The starting design is an antibody Fv directed at a Streptomyces response regulator transcription factor, possibly a single domain of it. Every structure and every effect on binding described here is predicted by computation, not measured.

Target sequence: MRELSAREREIAHLVGRGLTNKEIGKELFVSSKTVEQHLSHVYEKLALTNRRELRDHVQRGILTQGN

Starting design: VH: EVQLQQSGGELAKPGASVKMSCKSSGYKLRISRLHWAKQAAGAGLEWIGYIFFLAMLIAYNAAFKGKATLAADKSSSTAYMAAAALTSEDSAVYYCARTDDNGVNYWGQGTTLTVSS VL: DVLMTQAPLTLPVSLGDQASISCRSSQALQDSSGVNALEWYLQKPGQSPALLIYKAKNRASGVPDRFSGSGSGTDFTLKISRVEAEDLGVYYCFQNGFWHATFGGGTKLEIK

Co-folded model of the target and the binder:
């Protein structure tokens, strides 16, 4: 079972800060489709079902413990 | 054009702390990654950690947890690395580097730290 | 952490020779988009490192076309088709796909 990649962690934390896929894509110079592809894998790896669960997961500090 | 200017060389005694800086110009600090690396004399590059400024996300090499602390000040476009409880094994050149996923890559000139007895 | 192993440690060549440097990762470097997060750097004597190759195969701006990167997954190669005196230095591979990034141990290219 593979941990989040660096890019996946970056995108997950931007979701936690309330950015939309379009906003994330603008800031990272990638398409919103690319952002959604990364998020799909984040949901799978963290056993989450949606963006709201991911935002809550990040805001509780769970991903920062993965150092 | 992006330039990274690192702070001047440091001479420290064992047990002391040091704080070195990496000042950026020509880019927005919040949208890039800034890595720190160590190179002891005659040795290879060793990754210390990085800052992802957009989310203020910081990662550390496990070997440097408790040794190094990374921080940034957006108002001055300056990133910092502090090192504590210094020993002679901390003597090295320390580099900062700004990178992205698309081949953007800039390195500072390095800061030499010498820890004497 | 992902271990990055370079070979050879030292690579003596004559000017004009082809040079080949390998880098192996302890885990596959392909991300969820299929991109290999592998970079090659050259550190010339007395200088800071400089990027040569990113995403395993792409030359950074200003890098001569005699430099090429190849490989995927765990096995990567940097080739110099015709070594010039300015290519002297230490070559590092670097992975930045995992949470903790890692440098390879370096390969010293010597002109001889």
């Amino acid at each position: 079972m593979r941990e989040l990649s660096a890019r996946e962690r970056e995108i997950a934390h931007l979701v936690g800060r309330g950015l939309t896929n379009k906003e994330i894509g603008k800031e990272l110079f990638v398409s919103s489709k690319t952002v959604e592809q990364h998020l799909s894998h984040v949901y799978e790896k963290l056993a989450l079902t949606n963006r709201r669960e991911l935002r809550d997961h990040v805001q509780r500090g769970i991903l920062t413990q993965g150092n | 054009e992006v330039q990274l200017q690192q702070s001047g060389g440091e001479l420290a005694k064992p047990g002391a702390s040091v704080k070195m800086s990496c000042k950026s110009s020509g880019y927005k600090l919040r949208i890039s990654r800034l890595h720190w690396a160590k190179q002891a004399a005659g040795a290879g590059l060793e990754w210390i950690g990085y800052i992802f400024f957009l989310a203020m996300l910081i990662a550390y090499n496990a070997a440097f947890k408790g040794k190094a602390t990374l921080a940034a000040d957006k108002s001055s476009s300056t990133a910092y690395m502090a090192a504590a409880a210094l020993t002679s094994e901390d003597s090295a050149v320390y580099y900062c580097a700004r990178t992205d996923d698309n081949g953007v890559n800039y390195w500072g000139q390095g800061t030499t730290l010498t820890v004497s007895s | 952490d992902v271990l990055m192993t370079q070979a050879p440690l030292t690579l003596p060549v004559s000017l004009g020779d082809q040079a080949s440097i390998s880098c192996r990762s302890s885990q596959a470097l392909q991300d969820s988009s299929g991109v290999n997060a592998l970079e090659w750097y050259l550190q010339k004597p007395g200088q800071s490192p400089a990027l040569l190759i990113y995403k395993a195969k792409n030359r950074a701006s200003g890098v001569p076309d005699r430099f090429s990167g190849s490989g995927s997954g765990t096995d990567f190669t940097l080739k110099i088709s015709r070594v010039e005196a300015e290519d002297l230095g230490v070559y590092y591979c670097f992975q930045n796909g995992f949470w903790h990034a890692t440098f390879g141990g370096g390969t010293k290219l010597e002109i001889k």

Residues are numbered sequentially along each chain, not by an antibody scheme. The Fv sits on a mostly helical surface. Heavy-chain R33 forms a salt bridge with target E10, although it lies near the like-charged target R7, and heavy-chain Y50 hydrogen-bonds to the same glutamate. Heavy-chain F52 rests against target E10, L14 and L28, and heavy-chain L57 against target R9, E10 and H13. Light-chain loops reach target A6, R9, H38, H41 and N67. This design is the first baseline.

## Round 1

Heavy-chain R33K and L54F with light-chain A28E are predicted to be severely damaging. In the baseline, the arginine pairs with target E10, the leucine lies against target E27 and the alanine makes no lasting contact. The variant cannot be placed reliably. Lysine keeps the charge but may not reproduce arginine's hydrogen-bond geometry, though its effect is not isolated.

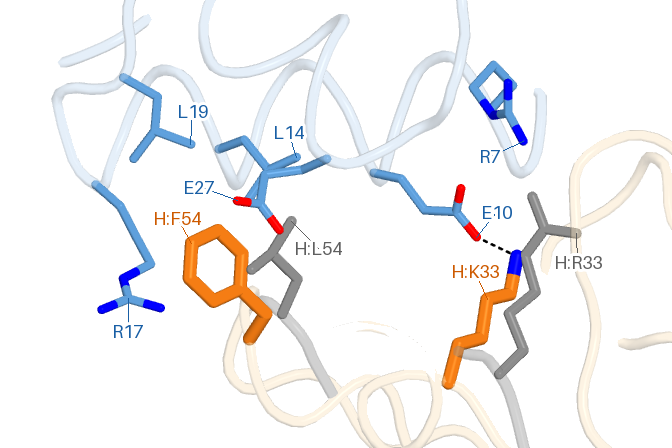
Heavy-chain L54F and R33K near target R7, E10, L14 and E27, with old side chains gray, new ones orange and target residues blue. Only one of the repeated predictions is pictured each time, with dashes for its possible hydrogen bonds; only those that persist from model to model count as bonds in the text.

## Round 2

With heavy-chain L54M and D101E, the design is predicted to bind far worse. The original leucine contacts target E27, and the aspartate forms a salt bridge with target R7. Both replacements are conservative but add reach, which may fit poorly here. Their contacts are uncertain, and neither is kept.

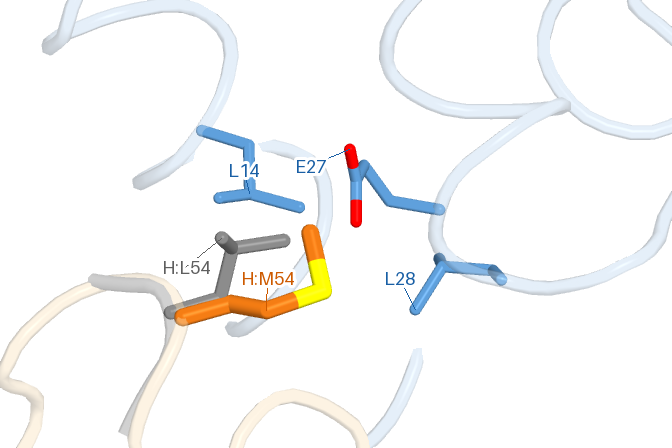
Heavy-chain L54M beside target L14, E27 and L28.

## Round 3

Heavy-chain R33Q and light-chain S32Y make the modelled interaction much weaker. Neutral glutamine cannot replace the salt bridge to target E10, and tyrosine is far larger than the serine that hydrogen-bonds to target H38 and touches H41. Either could explain why no dependable binding position emerges. The baseline stands.

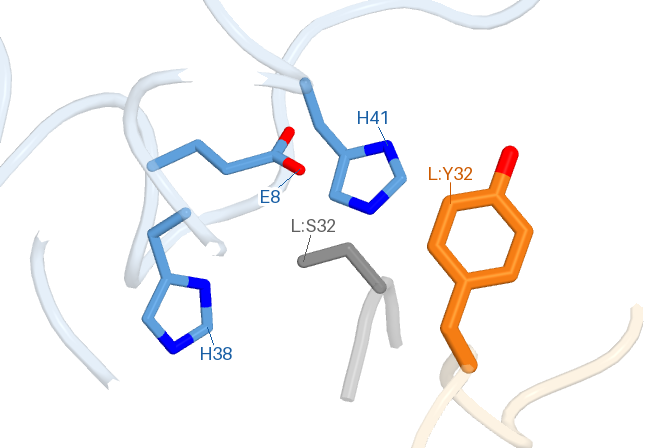
Light-chain S32Y, overlaid on the baseline pose, near target E8, H38 and H41.

## Round 4

Combining heavy-chain R33Y and A55D is predicted to be highly damaging, and both are dropped. Target E10 again loses its positive partner. The alanine's hydrogen bond with target R17 involves backbone, so it need not benefit from an acidic side chain. The variant's placement is too uncertain to show whether aspartate reaches that arginine.

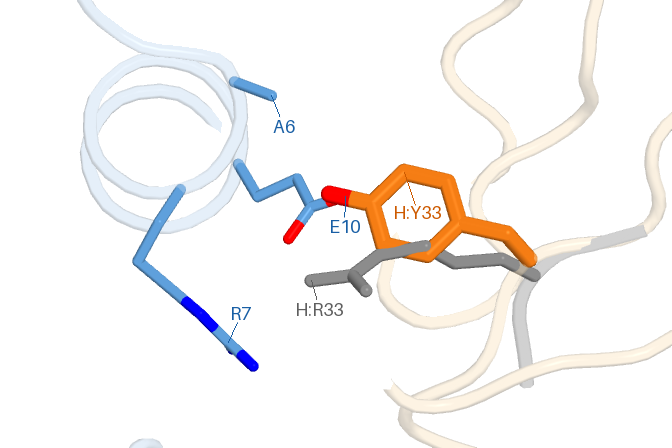
Heavy-chain R33Y, overlaid on the baseline pose, with target A6, R7 and E10.

## Round 5

The variant carrying heavy-chain L54F and light-chain L29E is predicted to bind much worse and is set aside. The heavy-chain leucine touches target E27, while the light-chain one has no stable target contact. The new contacts are unresolved. The ring may crowd the interface, or the glutamate may unsettle its own loop.

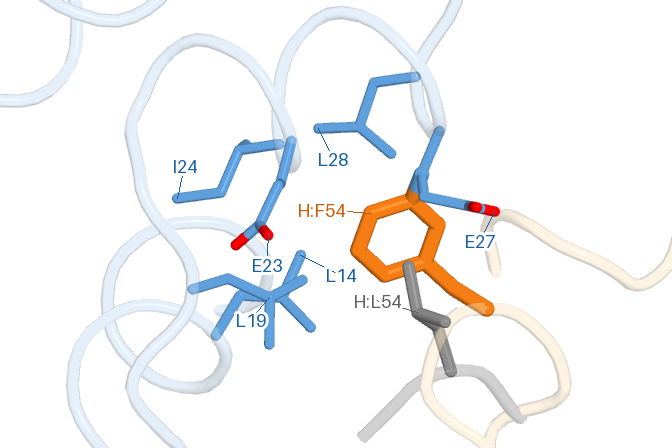
Heavy-chain L54F among target L14, L19, I24, E27 and L28.

## Round 6

After heavy-chain L54Q and light-chain W99Q, the modelled interaction gets weaker, so the baseline holds. The heavy-chain glutamine lies against target E27 as leucine does. The light-chain glutamine hydrogen-bonds to target R9 and N67 and still leans on R9, but lacks tryptophan's packing against N67. Polar bonding may not repay the loss of nonpolar surface at these positions.

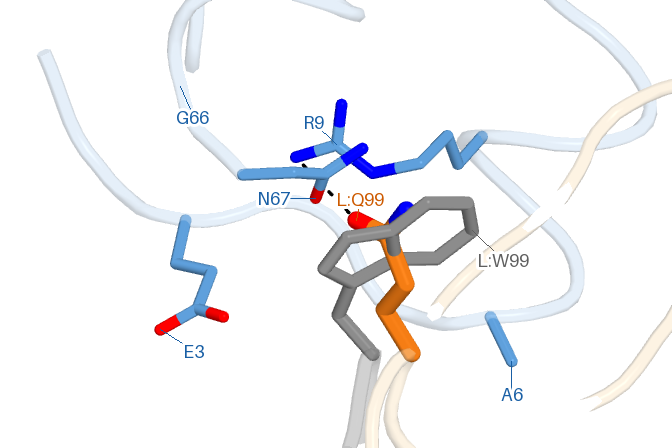
Light-chain W99Q near target A6, R9 and N67.

## Round 7

Heavy-chain R30T with F52M is predicted to be very damaging. Threonine cannot form arginine's salt bridge with target E27, and flexible methionine replaces a flat ring seated against target E10, L14 and L28. Either loss could account for the lack of a well-defined complex, and neither replacement goes forward.

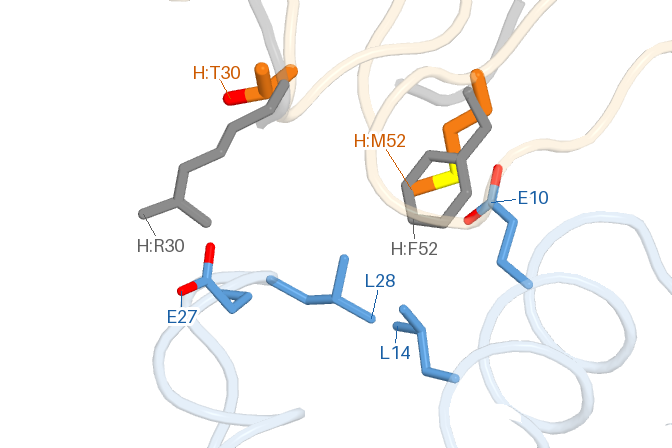
Heavy-chain F52M and R30T with target E10, L14, E27 and L28.

## Round 8

Heavy-chain I31K and M56W plus light-chain D31L leave the modelled interaction far weaker, and are discarded. The isoleucine has no consistent target contact, the methionine only grazes target R17 and the aspartate only brushes target H38. These slight contacts do not explain the result, and the variant offers no trustworthy structure for comparison.

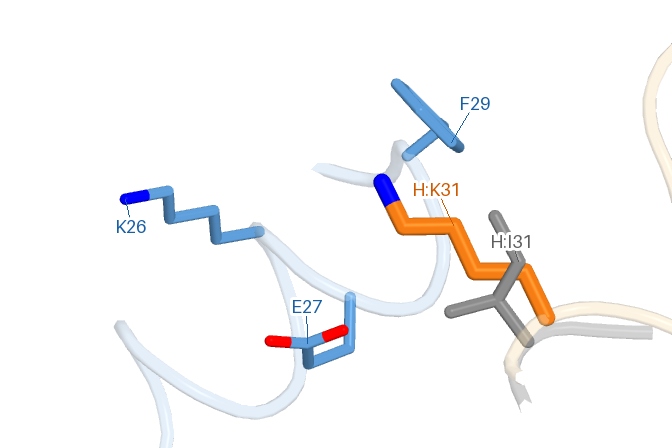
Heavy-chain I31K near target K26, E27 and F29.

## Round 9

With heavy-chain L54P and D101N, the design is predicted to bind better and becomes the baseline. Proline retains the contact with target E27, while asparagine gives up the salt bridge to target R7 without finding a steady partner. The Fv shifts: heavy-chain S32 now hydrogen-bonds to target E27, and heavy-chain D100 and N102 settle against target F29. The gain may come from this reseating, perhaps aided by proline's rigidity, but neither replacement is tested alone.

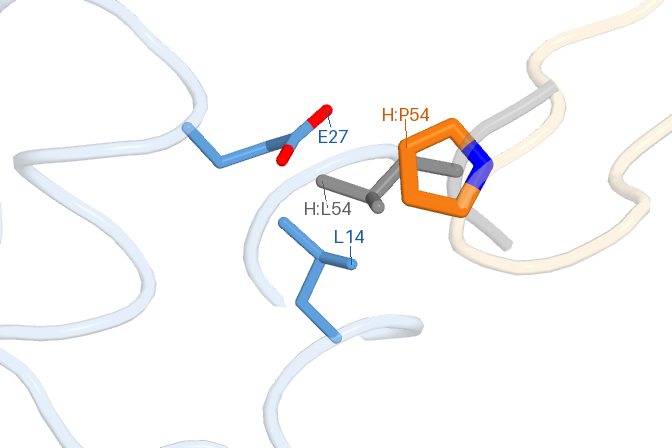
Heavy-chain L54P beside target L14 and E27.

## Round 10

Light-chain G34E and G97F are predicted to be advantageous, and both are carried forward. Phenylalanine keeps glycine's backbone-to-backbone hydrogen bond with target A6 and adds packing against S5. Glutamate skims target S5 and R7, where glycine has no steady contact.

The Fv moves again. Light-chain S33 gains a hydrogen bond to target H41, and light-chain D31 approaches the like-charged target E8. Heavy-chain S32 loses its hydrogen bond to target E27, and heavy-chain P54 and A55 lose their packing on target E27 and H13, respectively. The added light-chain contact plausibly outweighs these costs.

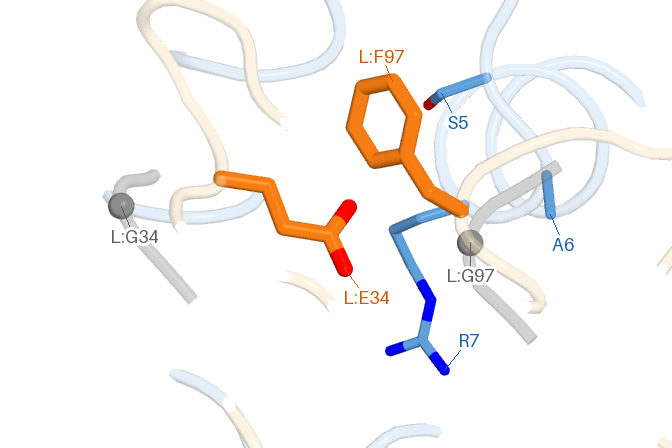
Light-chain G97F and G34E with target S5, A6 and R7.

## Round 11

The modelled interaction gets much weaker with heavy-chain Y50G and light-chain F97H, and neither is kept. Glycine removes the side chain that hydrogen-bonds to target E10, and histidine replaces the ring on target S5 with a smaller, more polar one. Without a credible arrangement for the variant, the main cause remains open.

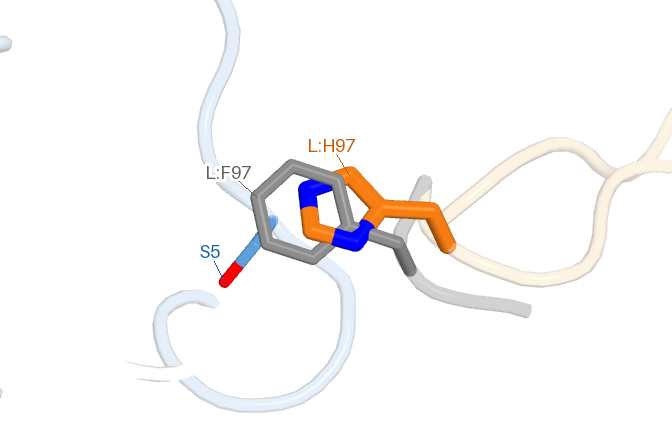
Light-chain F97H next to target S5.

## Round 12

Heavy-chain Y50W and light-chain W99M are predicted to be severely damaging, leaving the baseline unchanged. Tryptophan is bulkier than tyrosine and lacks its hydroxyl for target E10, while methionine removes the broad ring lying against target R9. The new contacts cannot be established, so both explanations are tentative.

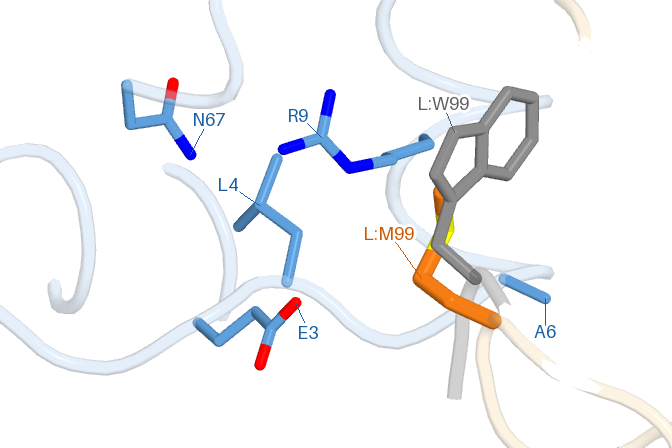
Light-chain W99M near target A6, R9 and N67.

## Round 13

Given light-chain N96R and F97Y, the design is predicted to bind worse and is not retained. Arginine, like asparagine, only brushes target A6, and tyrosine preserves the packing on target S5 and the backbone bond to A6. Heavy-chain R33 even gains packing on target E10, while light-chain E34 pairs with target R7 and meets H38. The contacts do not account for the decline.

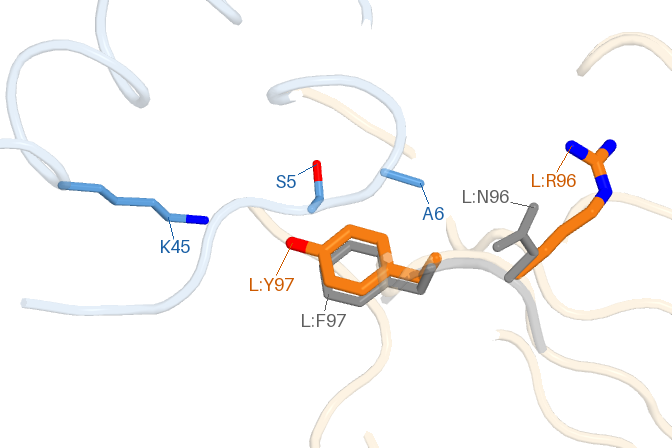
Light-chain F97Y and N96R with target S5, A6 and K45.

## Round 14

Heavy-chain Y50W and F52T with light-chain S32P make the modelled interaction far weaker. They remove the hydroxyl bonded to target E10, the ring covering target E10, L14 and L28, and the serine bonded to target H41. The variant finds no convincing fit, probably because so much of the interface changes at once. The baseline stays.

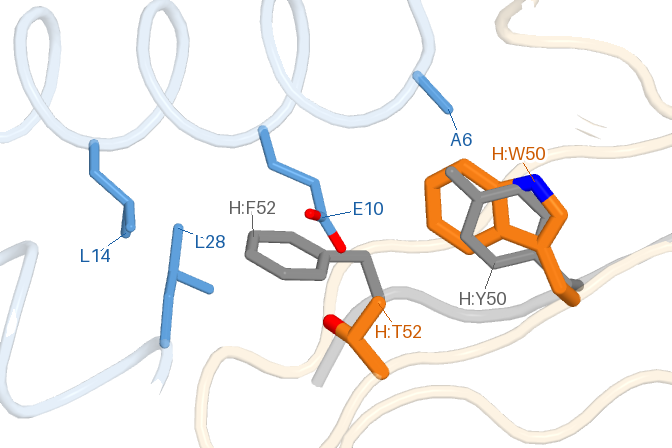
Heavy-chain F52T and Y50W near target E10, L14 and L28.

## Round 15

Heavy-chain S32L with light-chain Q30S and F98Y is predicted to be advantageous, and all three enter the baseline. Where serine only skirts target R7 and L28, leucine nestles against target L28 and F29. Heavy-chain R33 gains packing on target R7 and E10, and heavy-chain N101 hydrogen-bonds to the backbone of target L28.

Light-chain position 30 still has no steady contact, and position 98 remains marginal, near target A6. Leucine's cover of a hydrophobic patch is a plausible explanation, though the light-chain replacements may contribute.

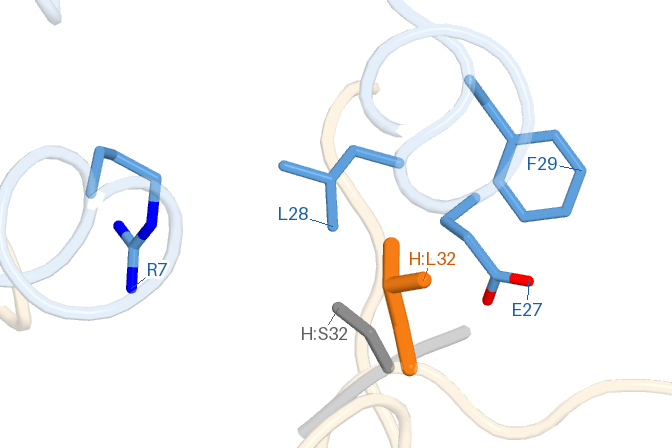
Heavy-chain S32L with target R7, E27, L28 and F29.

## Round 16

With light-chain E34I, W99A and H100P, the design is predicted to bind worse, and none is adopted. Isoleucine touches target R7 and H38 but forfeits the salt bridge that glutamate now makes with R7. Alanine only grazes target E3 and N67, whereas tryptophan covers A6, R9 and N67. Proline loses histidine's faint contact with target N67.

Heavy-chain A55 and L57 gain packing on target H13 and E10, respectively. This apparently cannot offset the losses, which include heavy-chain L32's packing on target L28 and light-chain N96's hydrogen bond to target R7.

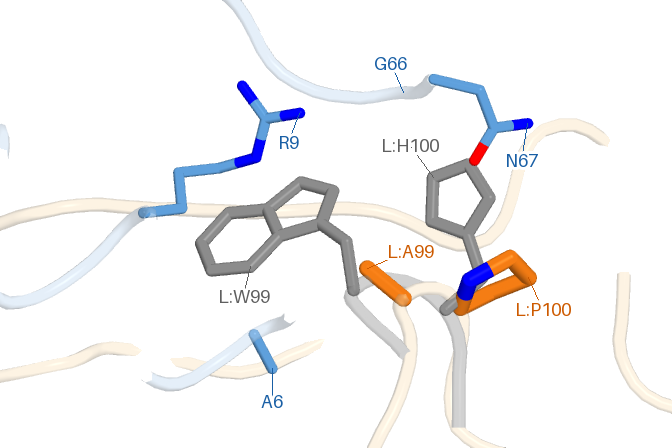
Light-chain W99A and H100P near target A6, R9, G66 and N67.

## The final design and what the target favors

The best design is the baseline from round 15, predicted to bind far better than the start, with a confidently modelled interface. It carries heavy-chain S32L, L54P and D101N and light-chain Q30S, G34E, G97F and F98Y.

Final design: VH: EVQLQQSGGELAKPGASVKMSCKSSGYKLRILRLHWAKQAAGAGLEWIGYIFFPAMLIAYNAAFKGKATLAADKSSSTAYMAAAALTSEDSAVYYCARTDNNGVNYWGQGTTLTVSS VL: DVLMTQAPLTLPVSLGDQASISCRSSQALSDSSEVNALEWYLQKPGQSPALLIYKAKNRASGVPDRFSGSGSGTDFTLKISRVEAEDLGVYYCFQNFYWHATFGGGTKLEIK

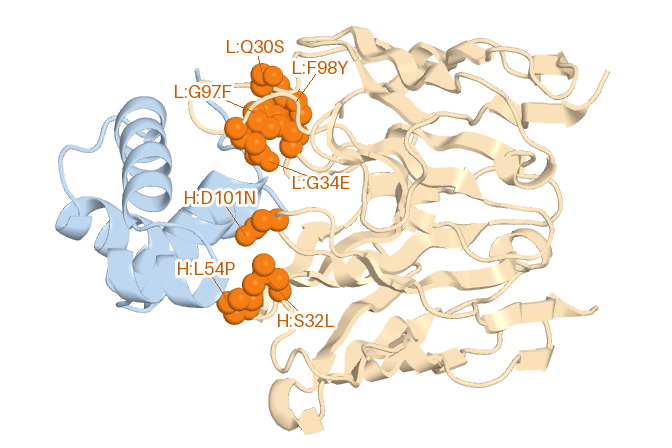
The whole final complex, with the target pale blue, the binder pale orange and side chains that differ from the start as orange spheres.

Because every round combines replacements, preferences at single positions are inferences. The predictions favor heavy-chain R33 and Y50 as charged and hydroxyl partners for target E10, and heavy-chain R30 opposite target E27. Over target L14, L28 and F29 they favor nonpolar cover from heavy-chain F52, P54 and L32, with neutral heavy-chain N101 bonding to the nearby backbone. They also favor aromatic light-chain F97 and W99 along target S5, A6, R9 and N67, acidic light-chain E34 facing target R7, and small polar light-chain S32 and S33 at target H41.

The predictions disfavor combinations that replace the partners of target E10, remove the rings at heavy-chain 52 or light-chain 99, or put more polar rings at light-chain 97. Conservative replacements and loop positions with little target contact also call for care, since both appear in variants predicted to bind much worse.